Client: The target is a YopX protein domain-containing protein from Gammaproteobacteria.

Target sequence: MQYQLNYENEIRFGPAYYSLEIEGKKVPNFFYGFSRSELLNGRYLVIEEWLTTDYKKGPITRVAIFDLENKLVSRLKVVEKGFVGSFKLNNNIFSYHKNYLAKGKVVESELEWDSIKEWSSIYS

Starting minibinder: MSRLERALEKAKRKVKEEAEEVEREYGHIEDPHVRYLLRKARRISRAQIRADTDDGEDAEEELEQMIEGIRYIASDLREAARKLGR

In silico complex, binder last:
């Protein structure tokens, strides 16, 4: 299962954002953080999805989980004015950080991997 | 020196400090993405402040955005380094 992140642009005082291709086909509508990505078990791409590139309102991000084998995606709750990262999967516990830099606040979040039930087609 | 001028100087020093810290911590890593992030932090730290206007509050706000931006890059660097086993 092949994916590629392609540089799009960067926030003036901030990071670059990327488009995502899965097997040569562009994932529509959103952009992605390269540094905040993890390939789990050679199958699941867990990545920071950007809902906007308009940084004046702050980042609006979420965890997107791409099942590269089945071409499905699950998306976790939106994080307003924050970003997500530090993805880990240990013993069926998926964990990540929500970082609200403007507030100097980091929130650790966890859920059972098997509780992720909302899967949809990437290209619908 | 006015209170505003002192605040601006403190913010400028903080921008430099944040950029120097990421260079000290990650500057030895040869990974292309890490090198990009280091260059971005340096570009932010060297950016011309649009405070060529007389409005000191705009200058202070822009410096705060620069500090926040370098901290964002530092967070990206920490993620990238972790993935490289560093």
């Amino acid at each position: 299962m092949q994916y590629q992140l392609n540089y799009e642009n960067e926030i003036r005082f901030g990071p670059a954002y990327y488009s995502l291709e899965i097997e040569g086909k562009k994932v529509p509508n959103f952009f992605y953080g390269f540094s905040r990505s993890e390939l789990l078990n050679g199958r699941y791409l867990v990545i920071e999805e950007w809902l906007t590139t308009d940084y004046k309102k702050g980042p609006i991000t979420r965890v997107a989980i791409f099942d590269l084998e089945n071409k499905l995606v699950s998306r976790l709750k939106v994080v307003e004015k924050g970003f997500v990262g530090s993805f880990k999967l240990n013993n069926n516990i998926f964990s990540y950080h929500k970082n609200y830099l403007a507030k100097g606040k980091v929130v650790e979040s966890e859920l059972e991997w098997d509780s992720i039930k909302e899967w949809s087609s990437i290209y619908s | 020196m006015s209170r505003l001028e002192r605040a601006l100087e403190k913010a400028k020093r903080k921008v430099k400090e944040e950029a120097e810290e990421v260079e000290r911590e990650y500057g030895h890593i040869e990974d292309p993405h890490v090198r990009y992030l280091l260059r971005k932090a340096r570009r932010i730290s060297r950016a011309q402040i649009r405070a060529d206007t007389d409005d000191g509050e705009d200058a202070e706000e822009e410096l705060e955005q620069m500090i926040e931006g370098i901290r964002y890059i530092a967070s990206d660097l920490r993620e990238a380094a972790r993935k490289l086993g560093r």

Consultant: All structures and binding effects here are computed, and none is measured.

Client: The first step puts valine in place of Glu68 and leucine in place of Lys83, in the binder's third helix. Glu68 grazes target Leu101 and Ala102, while Lys83 hydrogen-bonds to target Phe34 and Ser37. What happens?

Consultant: Predicted affinity hardly moves, so we keep the starting design. Valine rests on target Ala102, perhaps offsetting the hydrogen bonds leucine cannot make.

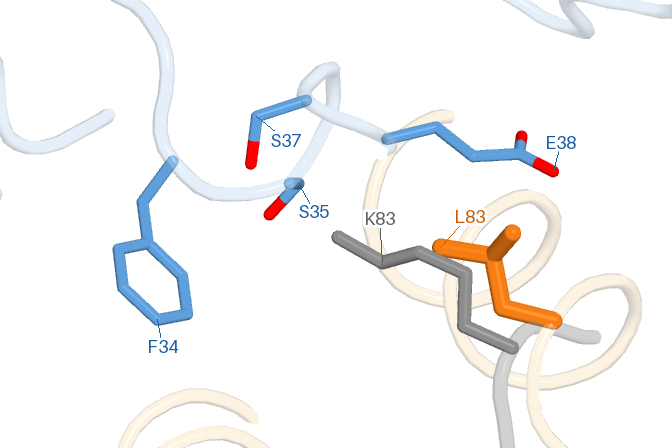
Leucine in place of Lys83 near target Ser35 and Ser37, with old side chains gray, new ones orange and target residues blue. Only one of the repeated predictions is pictured each time, with dashes for its possible hydrogen bonds; some don't hold up in repeat predictions, and the text doesn't count them.

Client: What about glutamate in place of Tyr72, whose ring on helix three lies against target Pro15, Arg36, Tyr55, Phe83 and Leu101?

Consultant: That is predicted to improve binding, and it becomes the working design. Glutamate still touches target Pro15 and Phe83 and adds a hydrogen bond to Tyr55. A flexible polar side chain may suit this partly charged site, despite the target's like-charged Glu48 nearby.

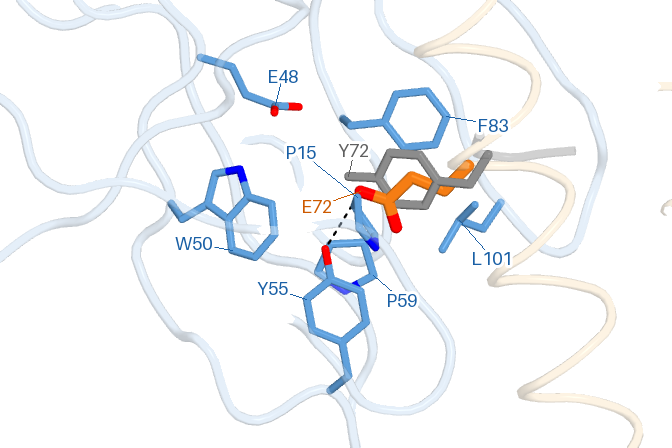
Glutamate in place of Tyr72, with target Pro15, Glu48, Tyr55 and Phe83.

Client: On helix two, glutamates in place of His33 and Tyr36? The histidine contacts target Phe34 and Ser35, and the tyrosine hydrogen-bonds to target Glu10 and Ala16.

Consultant: The pair is computed to be highly unfavorable, with no reliable binding geometry. Losing both rings and bringing negative charge toward target Glu10 might explain it.

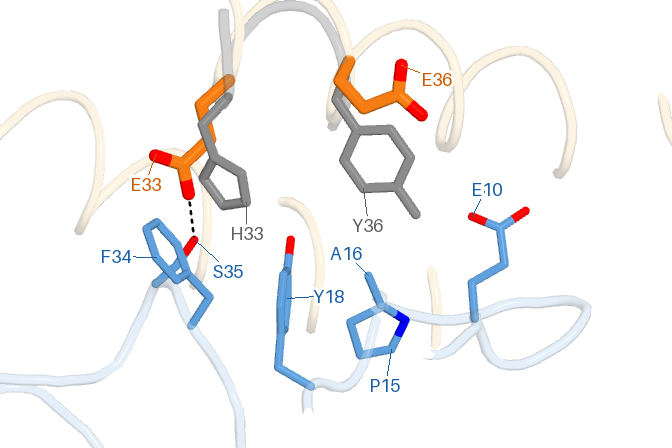
Glutamates in place of His33 and Tyr36, with target Glu10, Ala16 and Phe34.

Client: Alanine in place of Gly69 and valine in place of Ile73? These helix-three residues face the target's Phe13 to Pro15 stretch, glycine only lightly.

Consultant: Predicted affinity falls sharply, and the binder's placement becomes uncertain. Alanine may crowd a close approach, or valine may leave a gap.

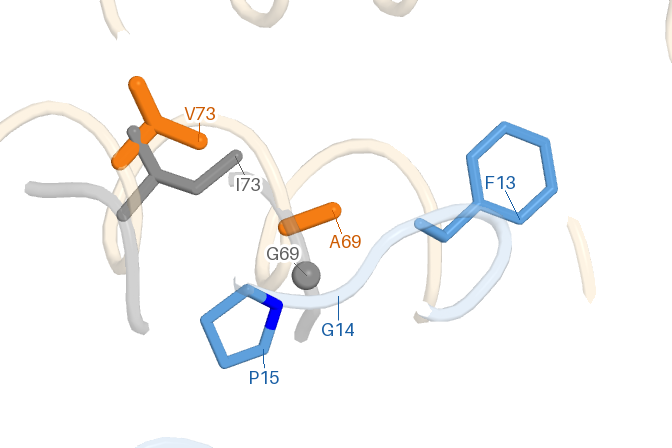
Alanine in place of Gly69 and valine in place of Ile73, with target Phe13, Gly14 and Pro15.

Client: Arginine in place of Lys40? From helix two, that lysine forms a salt bridge with target Glu10 and hydrogen-bonds to the backbone of target Ile11, Arg12 and Gly14.

Consultant: This is predicted to impair binding severely. Arginine keeps those links except the one to Arg12. Charge alone seems insufficient, and lysine's compact tip probably fits this backbone turn better.

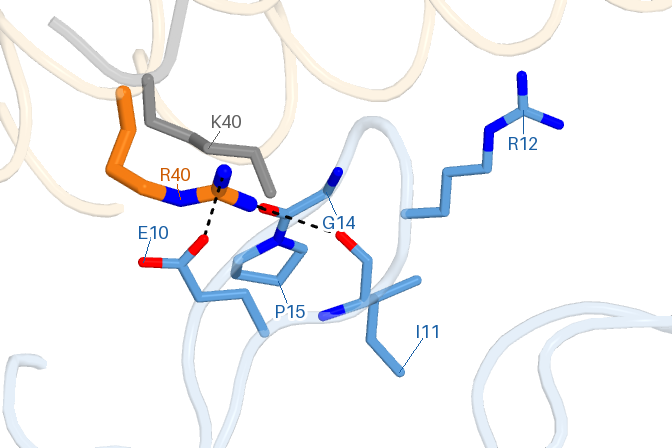
Arginine in place of Lys40, with target Glu10, Ile11, Arg12 and Gly14.

Client: Along helix three, leucine in place of Asp76, glutamine in place of Glu79 and methionine in place of Arg82? The originals bond to target Arg36, Ser86 and Glu38, respectively.

Consultant: Together they are computed to be very unfavorable, leaving no trustworthy model of the complex. Stripping charges from such a polar patch is a plausible cause.

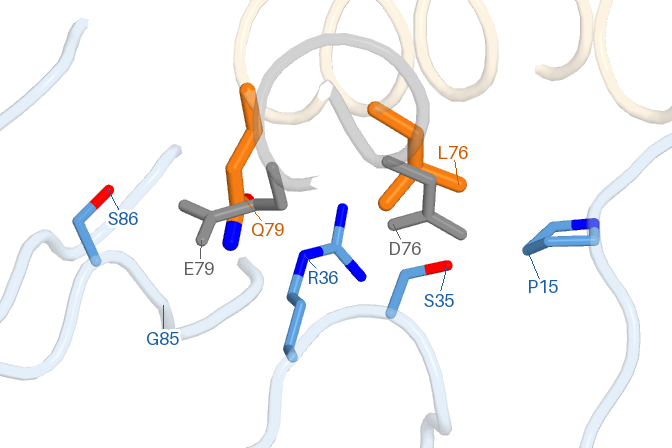
Leucine in place of Asp76 and glutamine in place of Glu79, with target Arg36 and Ser86.

Client: Tryptophan in place of Tyr36, with arginines in place of Glu72 and Lys83? Tyr36 bonds to target Glu10 and Ala16, Glu72 to target Tyr55, and Lys83 to the backbone of target Ser35 and Ser37.

Consultant: Predicted affinity rises, and all three enter the working design. Tryptophan spreads over target Glu10, Pro15 and Ala16, Arg72 forms a salt bridge with target Glu48, and Arg83 only brushes Ser35. Broader packing and charge pairing may both help, but the credit cannot be divided.

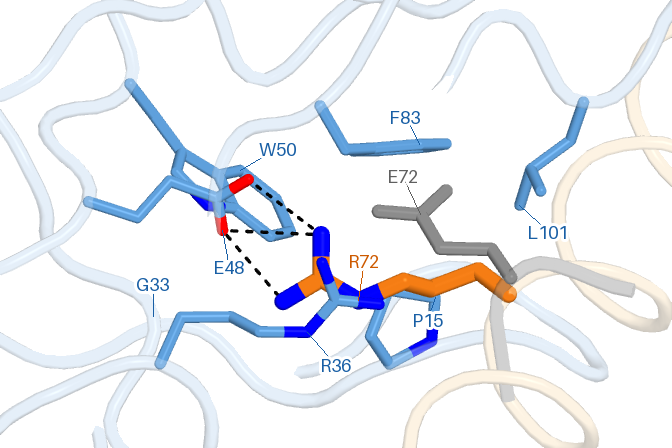
Arginine in place of Glu72, with target Pro15, Arg36, Glu48 and Phe83.

Client: Serine in place of Arg72, glutamate in place of Ser75 and aspartate in place of Glu79? On helix three, these currently bond to target Glu48, Arg36 and Ser86, respectively.

Consultant: The step is predicted to impair binding greatly. Ser72 and Asp79 bond to target Arg36 and Glu75 touches Leu101, but that apparently cannot replace the lost links to Glu48 and Ser86.

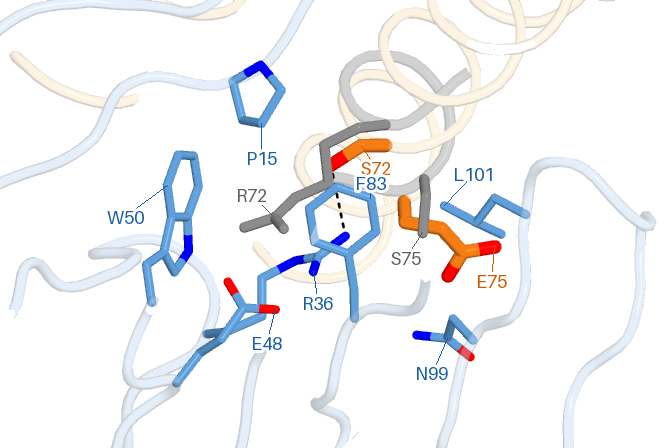
Serine in place of Arg72 and glutamate in place of Ser75, with target Arg36, Glu48 and Leu101.

Client: Valine in place of Ile73, serine in place of Asp76 and proline in place of Glu79? The originals meet target Pro15, Arg36 and Ser86, respectively.

Consultant: Predicted affinity falls steeply, and no dependable arrangement emerges. Proline may distort helix three, while the other substitutions shorten the reach or remove a charge.

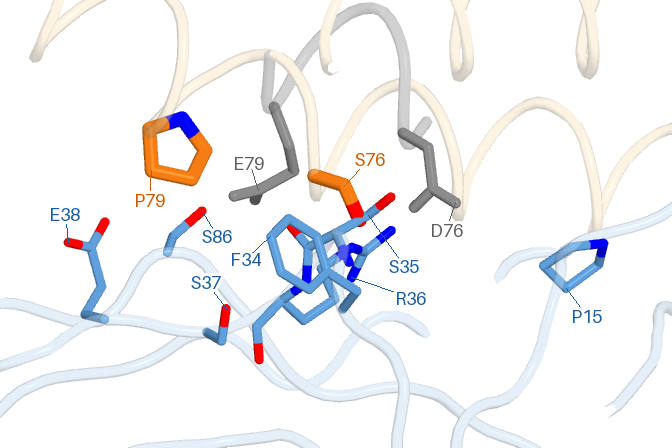
Serine in place of Asp76 and proline in place of Glu79, overlaid on the earlier pose by target Arg36 and Ser86.

Client: Leucines in place of Lys40 and Ala47, plus glutamate in place of Arg72? Lys40 pairs with target Glu10, the loop residue Ala47 touches target Phe13, and Arg72 pairs with target Glu48.

Consultant: This is computed to be strongly unfavorable, and the binder shifts. Both leucines touch target Phe13, and Glu72 pairs with target Arg36. Losing the lysine's charge and backbone bonds is a likely contributor.

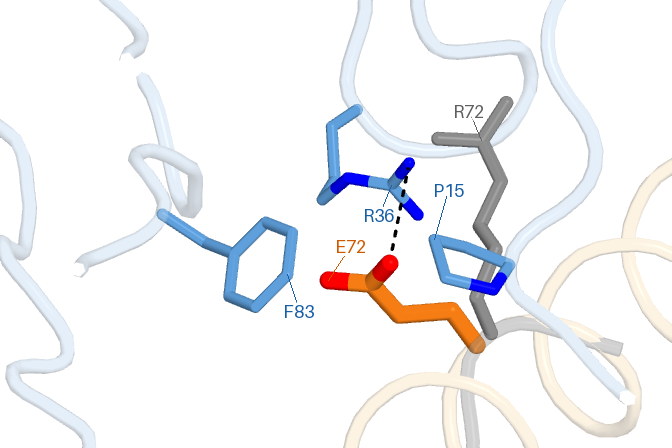
Glutamate in place of Arg72, with the old binder overlaid on the new pose by target Pro15, Arg36 and Phe83.

Client: Threonine in place of Ile70, which rests on target Phe13, and lysine in place of the terminal Arg86, which pairs with target Glu38?

Consultant: The computed effect is about neutral, so neither is kept. Lysine preserves the salt bridge, and threonine's fainter contact with Phe13 seems tolerable.

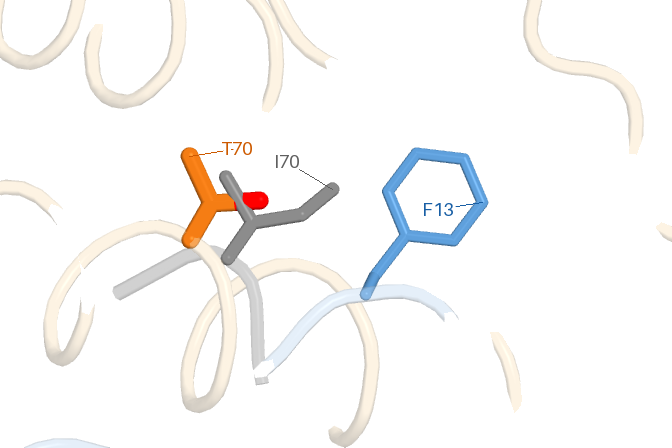
Threonine in place of Ile70, with target Phe13.

Client: Glutamate in place of Arg71, which leans from helix three onto target Leu101?

Consultant: Predicted affinity stays level, and Arg71 remains. Glutamate touches the same leucine, suggesting that charge matters little here.

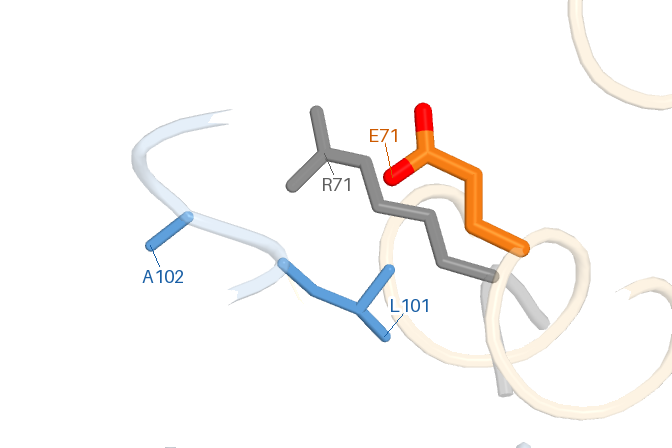
Glutamate in place of Arg71, with target Leu101 and Ala102.

Client: Glutamates in place of His33 and Asp76, with phenylalanine in place of Arg72? His33 touches target Phe34, Asp76 pairs with target Arg36, and Arg72 with target Glu48.

Consultant: A large fall in affinity is predicted. Glu33 still touches Phe34 and Phe72 packs against target Pro15, Phe83 and Leu101, but both salt bridges vanish. Glu76 also approaches target Glu48, probably adding repulsion.

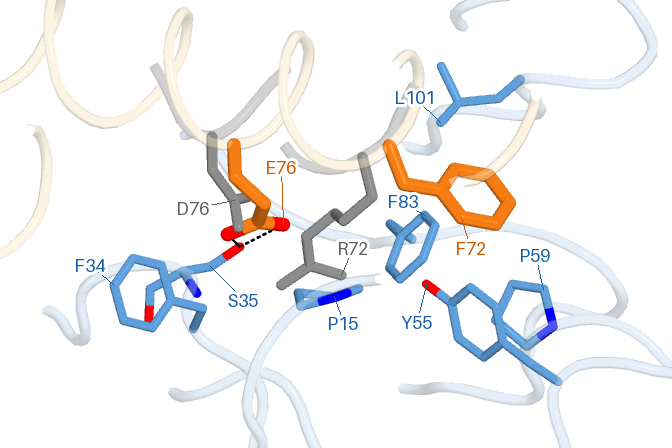
Phenylalanine in place of Arg72 and glutamate in place of Asp76, with target Pro15, Ser35 and Phe83.

Client: Asparagine in place of Arg83, which just skims target Ser35?

Consultant: Binding is predicted to be much the same, and we leave it out. Asparagine makes no lasting contact, but there was apparently little to lose.

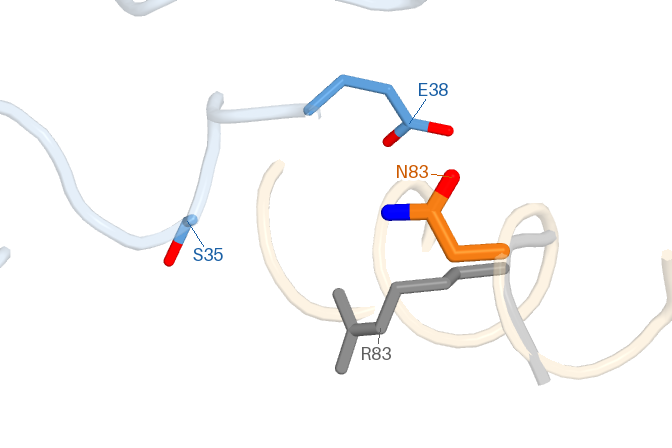
Asparagine in place of Arg83, with target Ser35 and Glu38.

Client: Leucines in place of Ile44 and Asp52, and tyrosine in place of Arg86? Ile44 on helix two touches target Phe13, while the two loop residues pair with target Arg12 and Glu38, respectively.

Consultant: Predicted affinity is essentially unchanged, so the working design stands. Leu44 still covers Phe13. Both salt bridges disappear, suggesting they are dispensable.

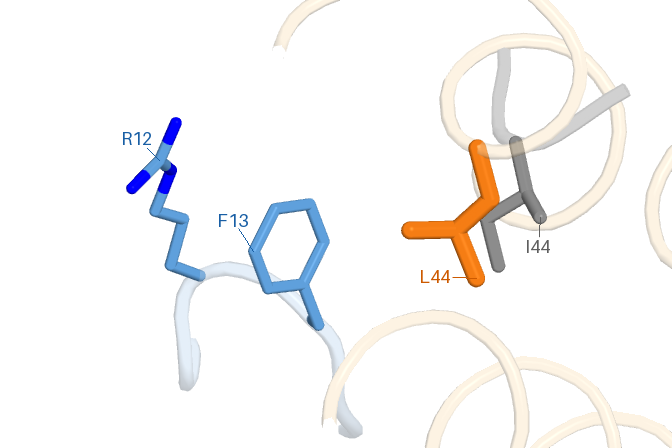
Leucine in place of Ile44, with target Arg12 and Phe13.

Client: Serine in place of Asp76 alone? The aspartate sits against target Ser35 and pairs with target Arg36.

Consultant: It is computed to be unfavorable. Serine hydrogen-bonds to Arg36, but a neutral hydroxyl is probably a weaker partner than a carboxylate.

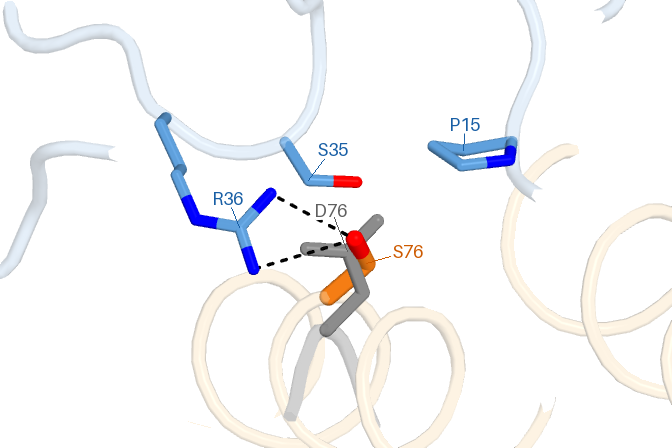
Serine in place of Asp76, with target Ser35 and Arg36.

Client: On helix three, arginine in place of Gln65 and lysine in place of Arg83? Gln65 lies against target Tyr55 and Lys56, and Arg83 grazes target Ser35.

Consultant: The pair is predicted to improve binding and joins the working design. Arg65 keeps the same neighbors, while Lys83 regains backbone bonds to target Ser35 and Ser37. Those may help, though position 83 has seemed tolerant and neither substitution is isolated.

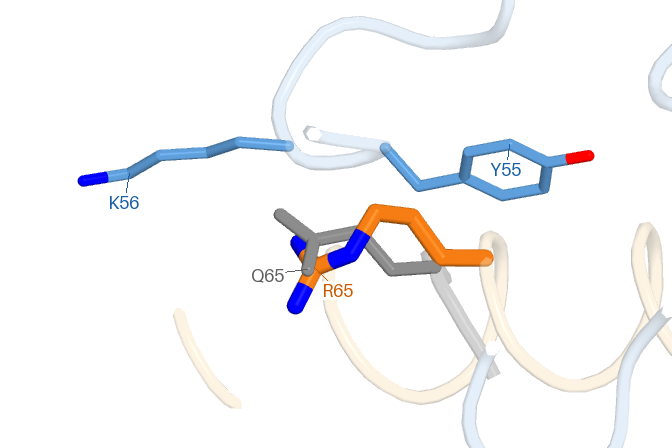
Arginine in place of Gln65, with target Tyr55 and Lys56.

Client: Arginine in place of Lys40, with glutamates in place of Arg71 and Arg72? Lys40 grips the target's Glu10 to Gly14 turn, Arg71 bonds to the backbone of target Leu101 and Ala102, and Arg72 pairs with target Glu48.

Consultant: Predicted affinity falls a long way. Arg40 keeps Glu10 but loses the Ile11 bond, and the glutamates give up their predecessors' polar links. Arg40 is a likely contributor, given its earlier effect alone.

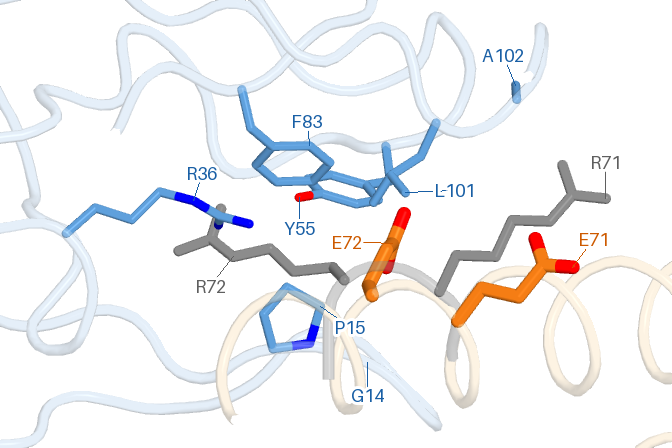
Glutamates in place of Arg71 and Arg72, with target Pro15, Phe83 and Leu101.

Client: Tyrosine in place of Trp36 and arginine in place of Lys40? Trp36 covers target Tyr7, Glu10, Pro15 and Ala16, beside the turn that Lys40 holds.

Consultant: This is predicted to impair binding. Tyrosine hydrogen-bonds to Glu10 but leaves Tyr7 and Pro15, and arginine stops packing against target Phe13 and Gly14. Both may fit less snugly.

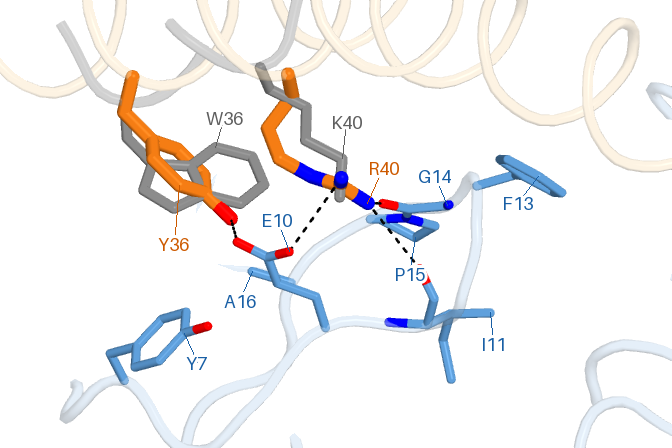
Tyrosine in place of Trp36 and arginine in place of Lys40, with target Tyr7, Glu10 and Pro15.

Client: Which design comes out best?

Consultant: The one carrying Trp36, Arg65 and Arg72. Its predicted affinity is far above the start's, and its interface is modelled with confidence.

Final sequence: MSRLERALEKAKRKVKEEAEEVEREYGHIEDPHVRWLLRKARRISRAQIRADTDDGEDAEEELERMIEGIRRIASDLREAARKLGR

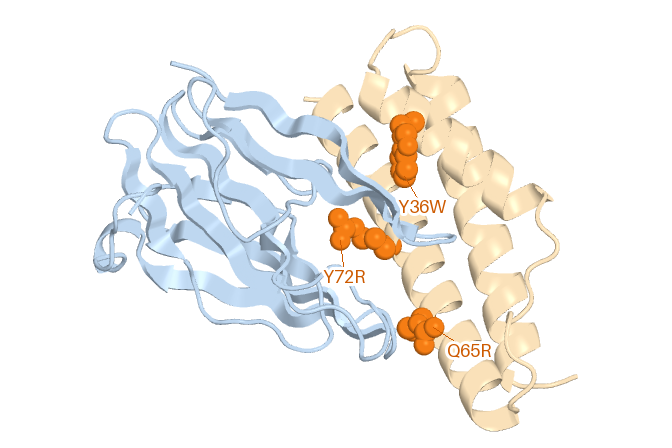
The final complex, with the target pale blue, the binder pale orange and side chains that differ from the start as orange spheres.

Client: So what does this target want from a binder?

Consultant: The predictions most clearly favor binder Lys40 at the target's Glu10 to Gly14 turn and Asp76 against target Arg36. They also favor combinations with a broad ring at 36 over target Pro15 and Ala16, and a long polar side chain at 72, ideally arginine reaching target Glu48. The best design surrounds target Phe13 with nonpolar groups at 44, 47, 49 and 66, and rests Arg65 on target Tyr55 and Lys56. Keeping binder His33, Gly69, Ile73 and Glu79 looks prudent, although they change only alongside other residues. Binder positions 52, 71, 83 and 86 appear more forgiving. The predictions argue against replacing Lys40, even with arginine, neutralizing Asp76, putting acids at both 33 and 36, or introducing proline within helix three.